# Editing a nanobody against a Limosilactobacillus ribosomal protein

The target is a ribosomal protein eL8/eL30/eS12/Gadd45 domain-containing protein from Limosilactobacillus.

Target sequence: MIKNKRQTMNLLGIARRAQKVVSGEATVLKAIQTQSVRLVFLAQDAGSATSKKFNDKCAYYNVPLNQSFTKLELSQAIGQSRTVIGITQSGFARKFEELLAMD

Starting nanobody, numbered sequentially along the chain: QVQLVESGGGLVQAGGSLRLSCAASGRTSSIINVGWFRQAPGKERDIVAAIRWRSGTPYYADSVKGRFTISRDNAKNTVYLQMNSLKPEDTAVYYCNALIGTRSPYSYGSSWGQGTQVTVSS

In silico complex, binder last:
Amino acid sequence: MIKNKRQTMNLLGIARRAQKVVSGEATVLKAIQTQSVRLVFLAQDAGSATSKKFNDKCAYYNVPLNQSFTKLELSQAIGQSRTVIGITQSGFARKFEELLAMD
Amino acid sequence: QVQLVESGGGLVQAGGSLRLSCAASGRTSSIINVGWFRQAPGKERDIVAAIRWRSGTPYYADSVKGRFTISRDNAKNTVYLQMNSLKPEDTAVYYCNALIGTRSPYSYGSSWGQGTQVTVSS
Repeated sequence: MIKNKRQTMNLLGIARRAQKVVSGEATVLKAIQTQSVRLVFLAQDAGSATSKKFNDKCAYYNVPLNQSFTKLELSQAIGQSRTVIGITQSGFARKFEELLAMD
Repeated sequence: QVQLVESGGGLVQAGGSLRLSCAASGRTSSIINVGWFRQAPGKERDIVAAIRWRSGTPYYADSVKGRFTISRDNAKNTVYLQMNSLKPEDTAVYYCNALIGTRSPYSYGSSWGQGTQVTVSS
């Protein structure tokens, strides 16, 4: 069960409108490698190869990762069909981590 | 869960050295990575270095390569950041961060220390 799911989804919409998200596999992968994202949301139902790739990269570059939401849920939150979303601002990232209780 | 305590910050002249320590306690078997981040006034908190908990494989930001060394003492669950050839631009609050595997096989949460101030005078 995901704590504060509605609040998290609302904050995703706010972060998108504030232009503090990047999305799409290639874009987010590059952003992880260049340290321009502070938190990654990856769809729970992403394919196994995609999941392994992003999990490995986030671990290597010390980027928090959440994989608790389906592609449908993430896409609805930002108004675009996306499997992976990166949060670029540390303030938003810390707020998301608080809402998710990721520890 | 996991608690992190930083130590070793202080005032040092340019060209000098400091060693930061990050002691981890709690469910340390859940740790994936430990990293050092730093934040100067008015700036974002940026990664400095990280080390994979099990393998000891390090990562360094370009700005510190060749000057900083990250290491882990397995017996003490402690991660060190040896900072050599310090410059005024290294002045910041340094934070230790642990990526923690959650019960979800593909989620990593964060645990943060309280930070330690490093000031490099010219």

Every structure and outcome here comes from computation, with no affinity measured.

Mutant 1. With R52A in CDR2, affinity for the target will probably decrease relative to the starting nanobody, our first template. The binder's Arg52 only grazes target Asp56, Ala59 and Tyr60, yet with alanine there the model finds no reliable pose. The long, charged side chain may matter more than those light contacts suggest. The template stays.

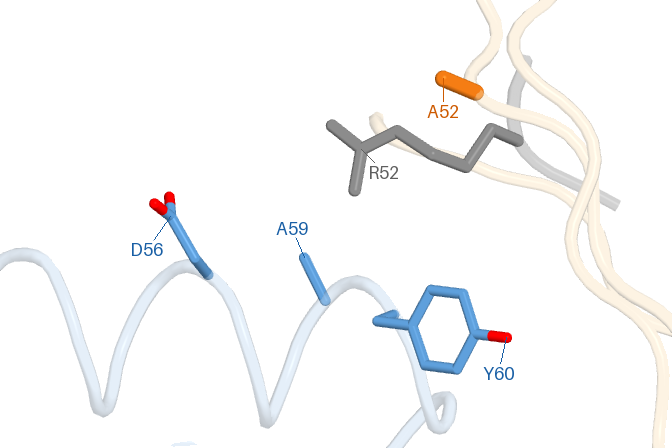
R52A is shown near target Asp56, Ala59 and Tyr60, with the old side chain gray, the new one orange and target residues blue. The close-ups each come from a single predicted structure, whose polar contacts are dashed; the text goes by what most predictions agree on, which may be fewer bonds.

Mutant 2. The G109L edit in CDR3 seems to help predicted binding. The binder's Gly109 has no side chain and only brushes target Glu97 and Met102, whereas leucine rests against Leu100 in a target helix. Covering a nonpolar surface with a nonpolar side chain is a likely source of the gain. This mutant becomes the template.

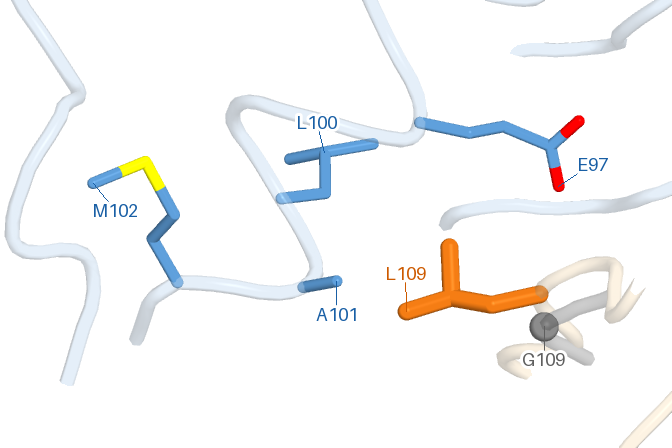
G109L is shown with target Glu97, Leu100, Ala101 and Met102.

Mutant 3. If the binder undergoes R103Q in CDR3, its complex is predicted to form about as readily. The arginine has no lasting partner, and glutamine just reaches target Asp103, so this charge appears dispensable. Elsewhere, the binder's Glu44 loses a hydrogen bond to the backbone of target Ser90, while its Arg45 moves away from the like-charged target Arg94. We keep the template.

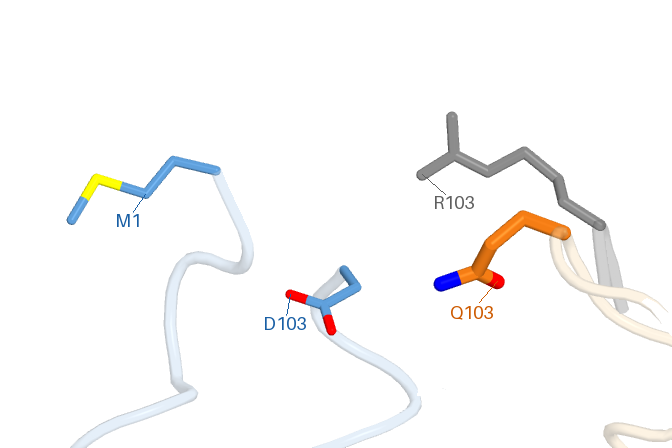
R103Q is shown with target Met1 and Asp103.

Mutant 4. For A50F in CDR2 with S110Y in CDR3, the computed verdict is a greatly improved binder. Phe50 keeps alanine's contact with target Asn62 and extends to Tyr61. Tyr110 gives up serine's hydrogen bonds to target Glu97, but lies against Asn62, Pro64 and Glu97 and hydrogen-bonds to the Asn62 backbone. The binder's Glu44 also gains a salt bridge to target Arg38. The two rings plausibly cover surface that small residues leave open, though neither can claim the gain alone. Both edits enter the template.

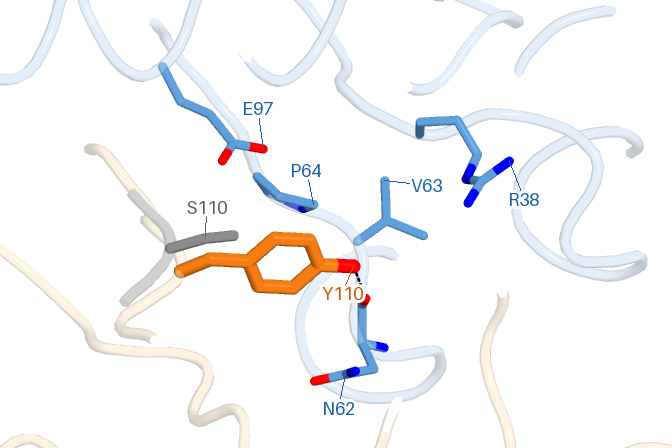
S110Y is shown with target Arg38, Asn62, Val63, Pro64 and Glu97.

Mutant 5. With I32Y in CDR1 and F50L in CDR2, affinity will probably fall sharply. Tyr32 sits against target Ala59 much as isoleucine does. Leu50 still meets target Asn62 but loses Tyr61, which suggests that a shorter, branched side chain cannot replace the flat ring. The tyrosine may also contribute to the loss, and neither edit is kept.

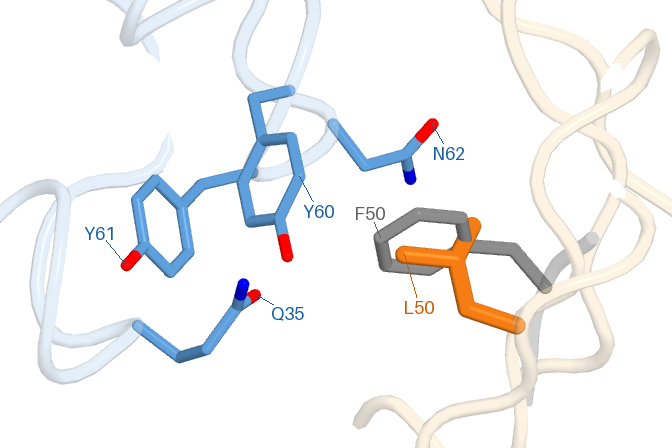
F50L is shown with target Gln35, Tyr60, Tyr61 and Asn62.

Mutant 6. The CDR3 edits S107D and L109D seem to hurt predicted binding badly. In the current template, Ser107 lightly touches target Leu65 and Gln67, and Leu109 skims target Pro64. The mutant has no trustworthy pose, so we cannot read new contacts. Burying carboxylates without positive partners is costly, which may be the trouble beside this uncharged stretch of target loop. The template stands.

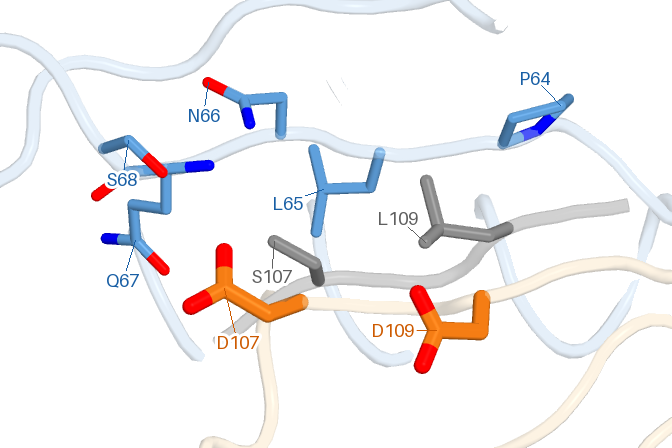
S107D and L109D are laid onto the template's pose, near target Pro64, Leu65, Asn66, Gln67 and Ser68.

Mutant 7. If the binder undergoes T57S in CDR2 plus S104L and S107T in CDR3, the modelled complex forms about as readily. Position 57 stays clear of the target, Leu104 finds target Ile2, and Thr107, like serine, only skirts the loop around target Leu65 and Gln67. The binder's Leu109 gains contact with target Leu100 and Ala101, but its Tyr108 loses a hydrogen bond to the target Asn55 backbone. Gains and losses may cancel, and the template is unchanged.

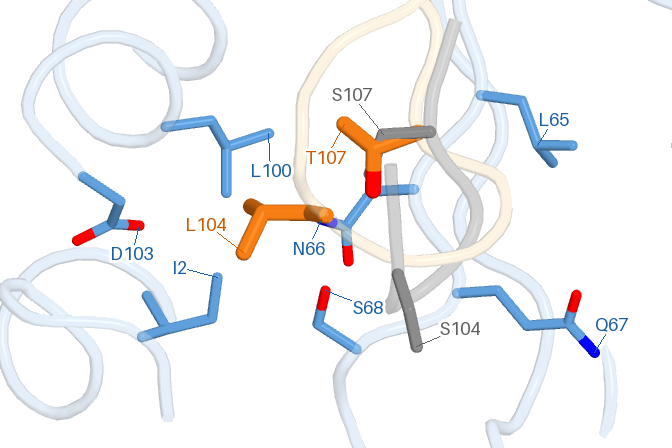
S107T and S104L are shown with target residues including Ile2, Leu65, Asn66, Gln67 and Ser68.

Mutant 8. For S104N with Y106G, both in CDR3, the predicted verdict is an equivalent binder. Asn104 gains only a glancing contact with target Ser68. Tyr106 hardly meets target Leu65 and Asn66, and glycine stays loosely near these and target Asn55 and Gln67. Removing a whole ring without clear cost suggests that it does little work in this template, which we retain.

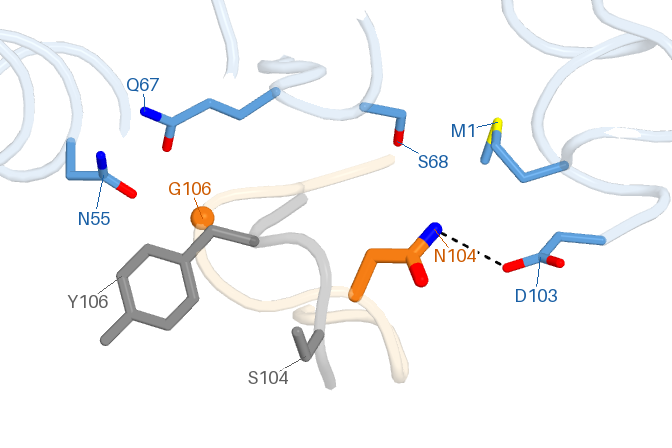
Y106G and S104N are shown with target Met1, Asn55, Gln67, Ser68 and Asp103.

Mutant 9. With I32Y in CDR1 and Y110S in CDR3, affinity will probably decrease. Tyr32 has only a faint contact with target Ala59. Ser110 recovers its hydrogen bonds to target Glu97 but surrenders the ring's contacts with Asn62 and Pro64, and the salt bridge from binder Glu44 to target Arg38 goes too. This fits a preference for tyrosine at 110, although I32Y also appears in mutant 5 and could share the blame. Both edits are dropped.

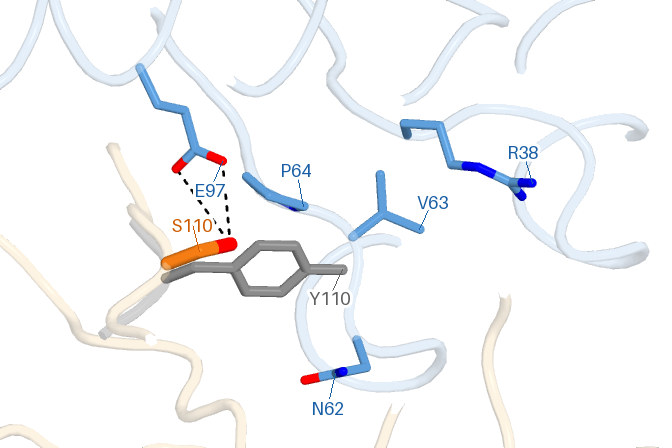
Y110S is shown with target Arg38, Asn62, Val63, Pro64 and Glu97.

Mutant 10. R52T in CDR2 with P105Q in CDR3 seems to do great harm to predicted binding. In the template, Arg52 lies against target Tyr60 and hydrogen-bonds to its backbone, while Pro105 rests on target Ser68. The mutant cannot be placed with confidence. Threonine is probably too short to do arginine's job, in line with mutant 1, and losing proline may also loosen CDR3. The template stays.

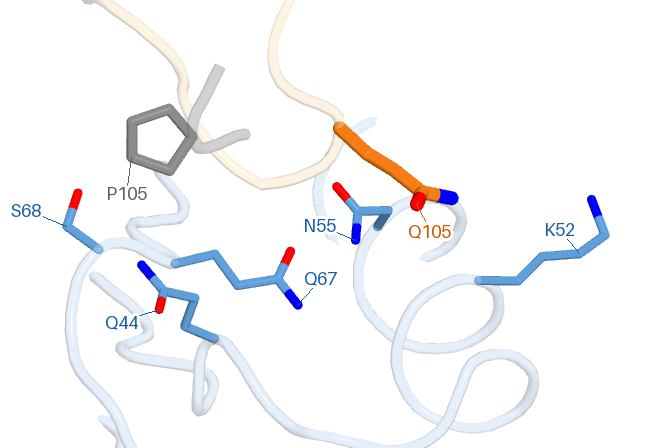
P105Q is laid onto the template's pose, near target Gln44, Lys52, Asn55, Gln67 and Ser68.

Mutant 11. If the binder undergoes G101R in CDR3, its complex is expected to form about as readily. Neither glycine nor arginine makes a persistent contact with the target, which probably explains why so large a change in size and charge is tolerated. The template keeps its glycine.

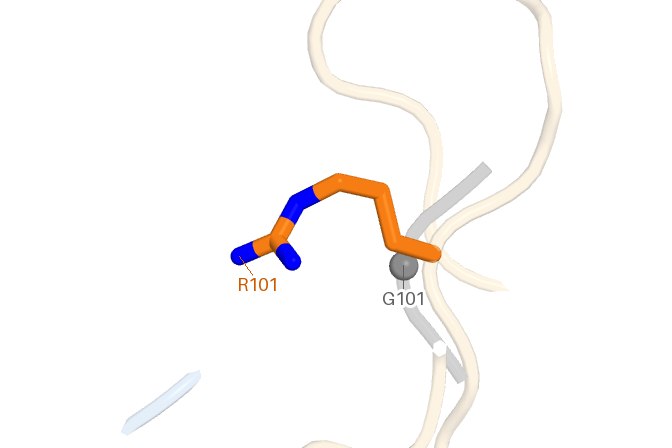
G101R is shown with no target residue close enough to draw.

Mutant 12. For Y59F in CDR2 with S107T and Y110E in CDR3, the computed verdict is a severely impaired binder. Phe59 and Thr107 keep their predecessors' contacts. Glu110 loses tyrosine's hold on target Asn62 and puts negative charge beside target Glu97. It does form a salt bridge with target Arg38, but the binder's Glu44 and Asp46 both lose theirs. Repulsion and competition for that arginine make Y110E the likeliest culprit, though it is not tested alone. Nothing is carried forward.

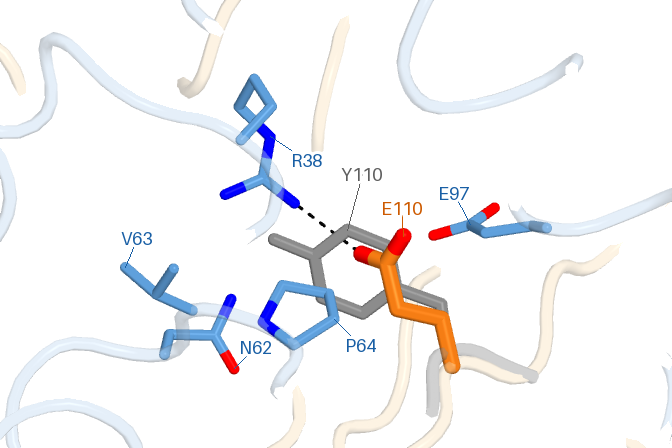
Y110E is shown with target Arg38, Asn62, Val63, Pro64 and Glu97.

Mutant 13. With N33L in CDR1 and Y106I in CDR3, affinity will probably drop steeply. The template's Asn33 hydrogen-bonds to target Asn62 and the Ala59 backbone, which a leucine side chain cannot do, while its Tyr106 only grazes target Leu65 and Asn66. No dependable pose emerges. Since position 106 accepts glycine in mutant 8, suspicion falls mainly on losing the asparagine, though isoleucine could bring problems of its own. We keep the template.

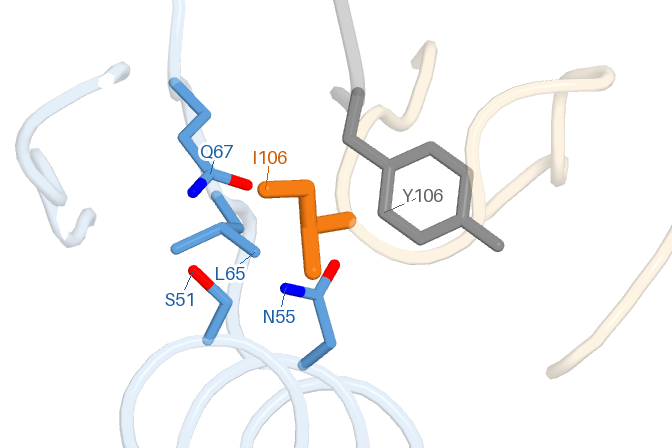
Y106I is laid onto the template's pose, near target Ser51, Asn55, Leu65 and Gln67.

Mutant 14. Together, G101R, S107T and Y108V in CDR3 seem to help predicted binding. Arg101 again has no steady partner, but Thr107 now hydrogen-bonds to target Asn66. Val108 gives up tyrosine's contacts with target Asn55, Cys58, Ala59 and Pro64, keeping the backbone-to-backbone hydrogen bond with Leu65. Meanwhile, the binder's Tyr106 settles against target Gln44, Gln67 and Ser68. The smaller residue at 108 may let CDR3 lie better along the target loop, and both valine and threonine suit an extended backbone, but the gain belongs to the combination. All three edits enter the template.

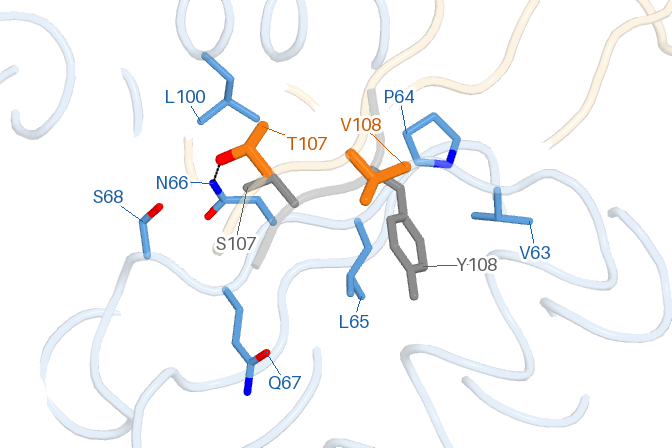
Y108V and S107T are shown with target residues including Pro64, Leu65, Asn66, Gln67 and Ser68.

Mutant 15. If the binder undergoes I32T in CDR1 and F50Y in CDR2, its complex is predicted to form less readily. Thr32 retains little of isoleucine's contact with target Ala59. Tyr50 keeps the ring contacts with target Tyr61 and Asn62 and adds a hydrogen bond to the Tyr60 backbone, but the binder's Arg52 loses its own bond to that backbone. The new hydroxyl may simply displace an existing partner while position 32 loses nonpolar contact. Neither edit is kept.

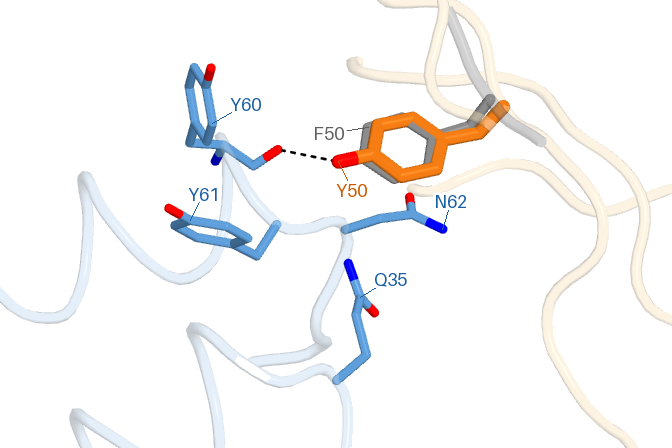
F50Y is shown with target Gln35, Tyr60, Tyr61 and Asn62.

Mutant 16. For F50V in CDR2 with L99A in CDR3, the predicted verdict is a greatly impaired binder. The template's Phe50 covers target Tyr61 and Asn62, and its Leu99 covers target Asn62 and Pro64. With both shortened, the model settles on no convincing pose, perhaps because too much of the surface around Asn62 is left bare. The template stands.

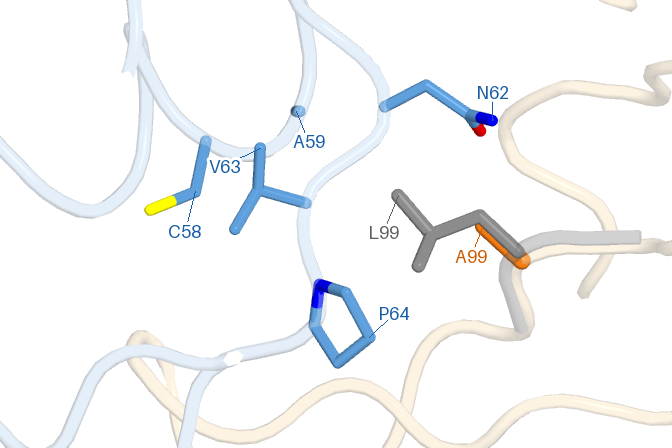
L99A is laid onto the template's pose, near target Cys58, Ala59, Asn62, Val63 and Pro64.

Mutant 17. With Y59R in CDR2 and Y106D in CDR3, affinity will probably stay put. Position 59 trades contact with target Gln35 for Tyr60, from which the binder's Arg52 withdraws, so one arginine may partly stand in for the other. Asp106 loses target Gln44, but keeps the backbone-to-backbone hydrogen bond with Gln67 and adds a hydrogen bond to Ser68. This polar patch seems to accept quite different side chains. The template is unchanged.

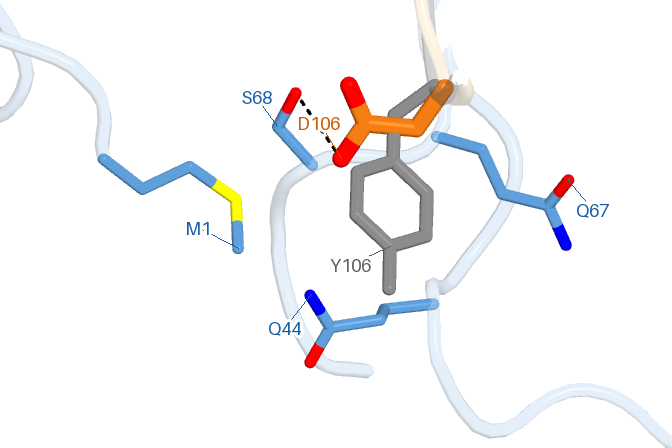
Y106D is shown with target Met1, Gln44, Gln67 and Ser68.

The best design overall is mutant 14, which carries A50F, G101R, S107T, Y108V, G109L and S110Y. It has a confidently modelled interface and is predicted to bind far better than the starting nanobody.

Final sequence: QVQLVESGGGLVQAGGSLRLSCAASGRTSSIINVGWFRQAPGKERDIVAFIRWRSGTPYYADSVKGRFTISRDNAKNTVYLQMNSLKPEDTAVYYCNALIRTRSPYTVLYSWGQGTQVTVSS

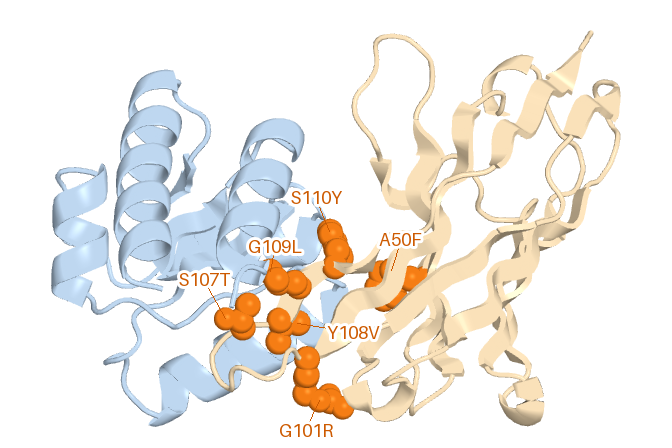
The final complex is shown with the target pale blue, the binder pale orange and the side chains that differ from the start as orange spheres.

For this target, the predictions favor a binder that surrounds Asn62 and its neighbors, where a helix gives way to a loop. On the binder, that means phenylalanine at 50 against target Tyr61, leucine at 99 and tyrosine at 110 against target Pro64, and asparagine at 33 to supply hydrogen bonds. Binder Arg52 at target Tyr60 and Leu109 at target Leu100 have the most direct support, since those positions are tested singly. Most other preferences are inferred from combined edits.

Along the target loop from Leu65 to Ser68, the models favor backbone pairing with CDR3, with threonine at 107 and valine at 108. They also retain the framework's acidic Glu44 and Asp46 opposite target Arg38. Binder positions 57, 101, 103 and 104 look permissive, and 106 tolerates glycine or aspartate in the combinations tried.

The predictions argue against shortening binder residues 50, 52 or 99, replacing Asn33 with a nonpolar residue, swapping Ile32 for tyrosine or threonine, and placing acids at 107, 109 or 110. An added hydrogen bond or salt bridge is no guarantee of better predicted binding when it takes a partner from another binder residue.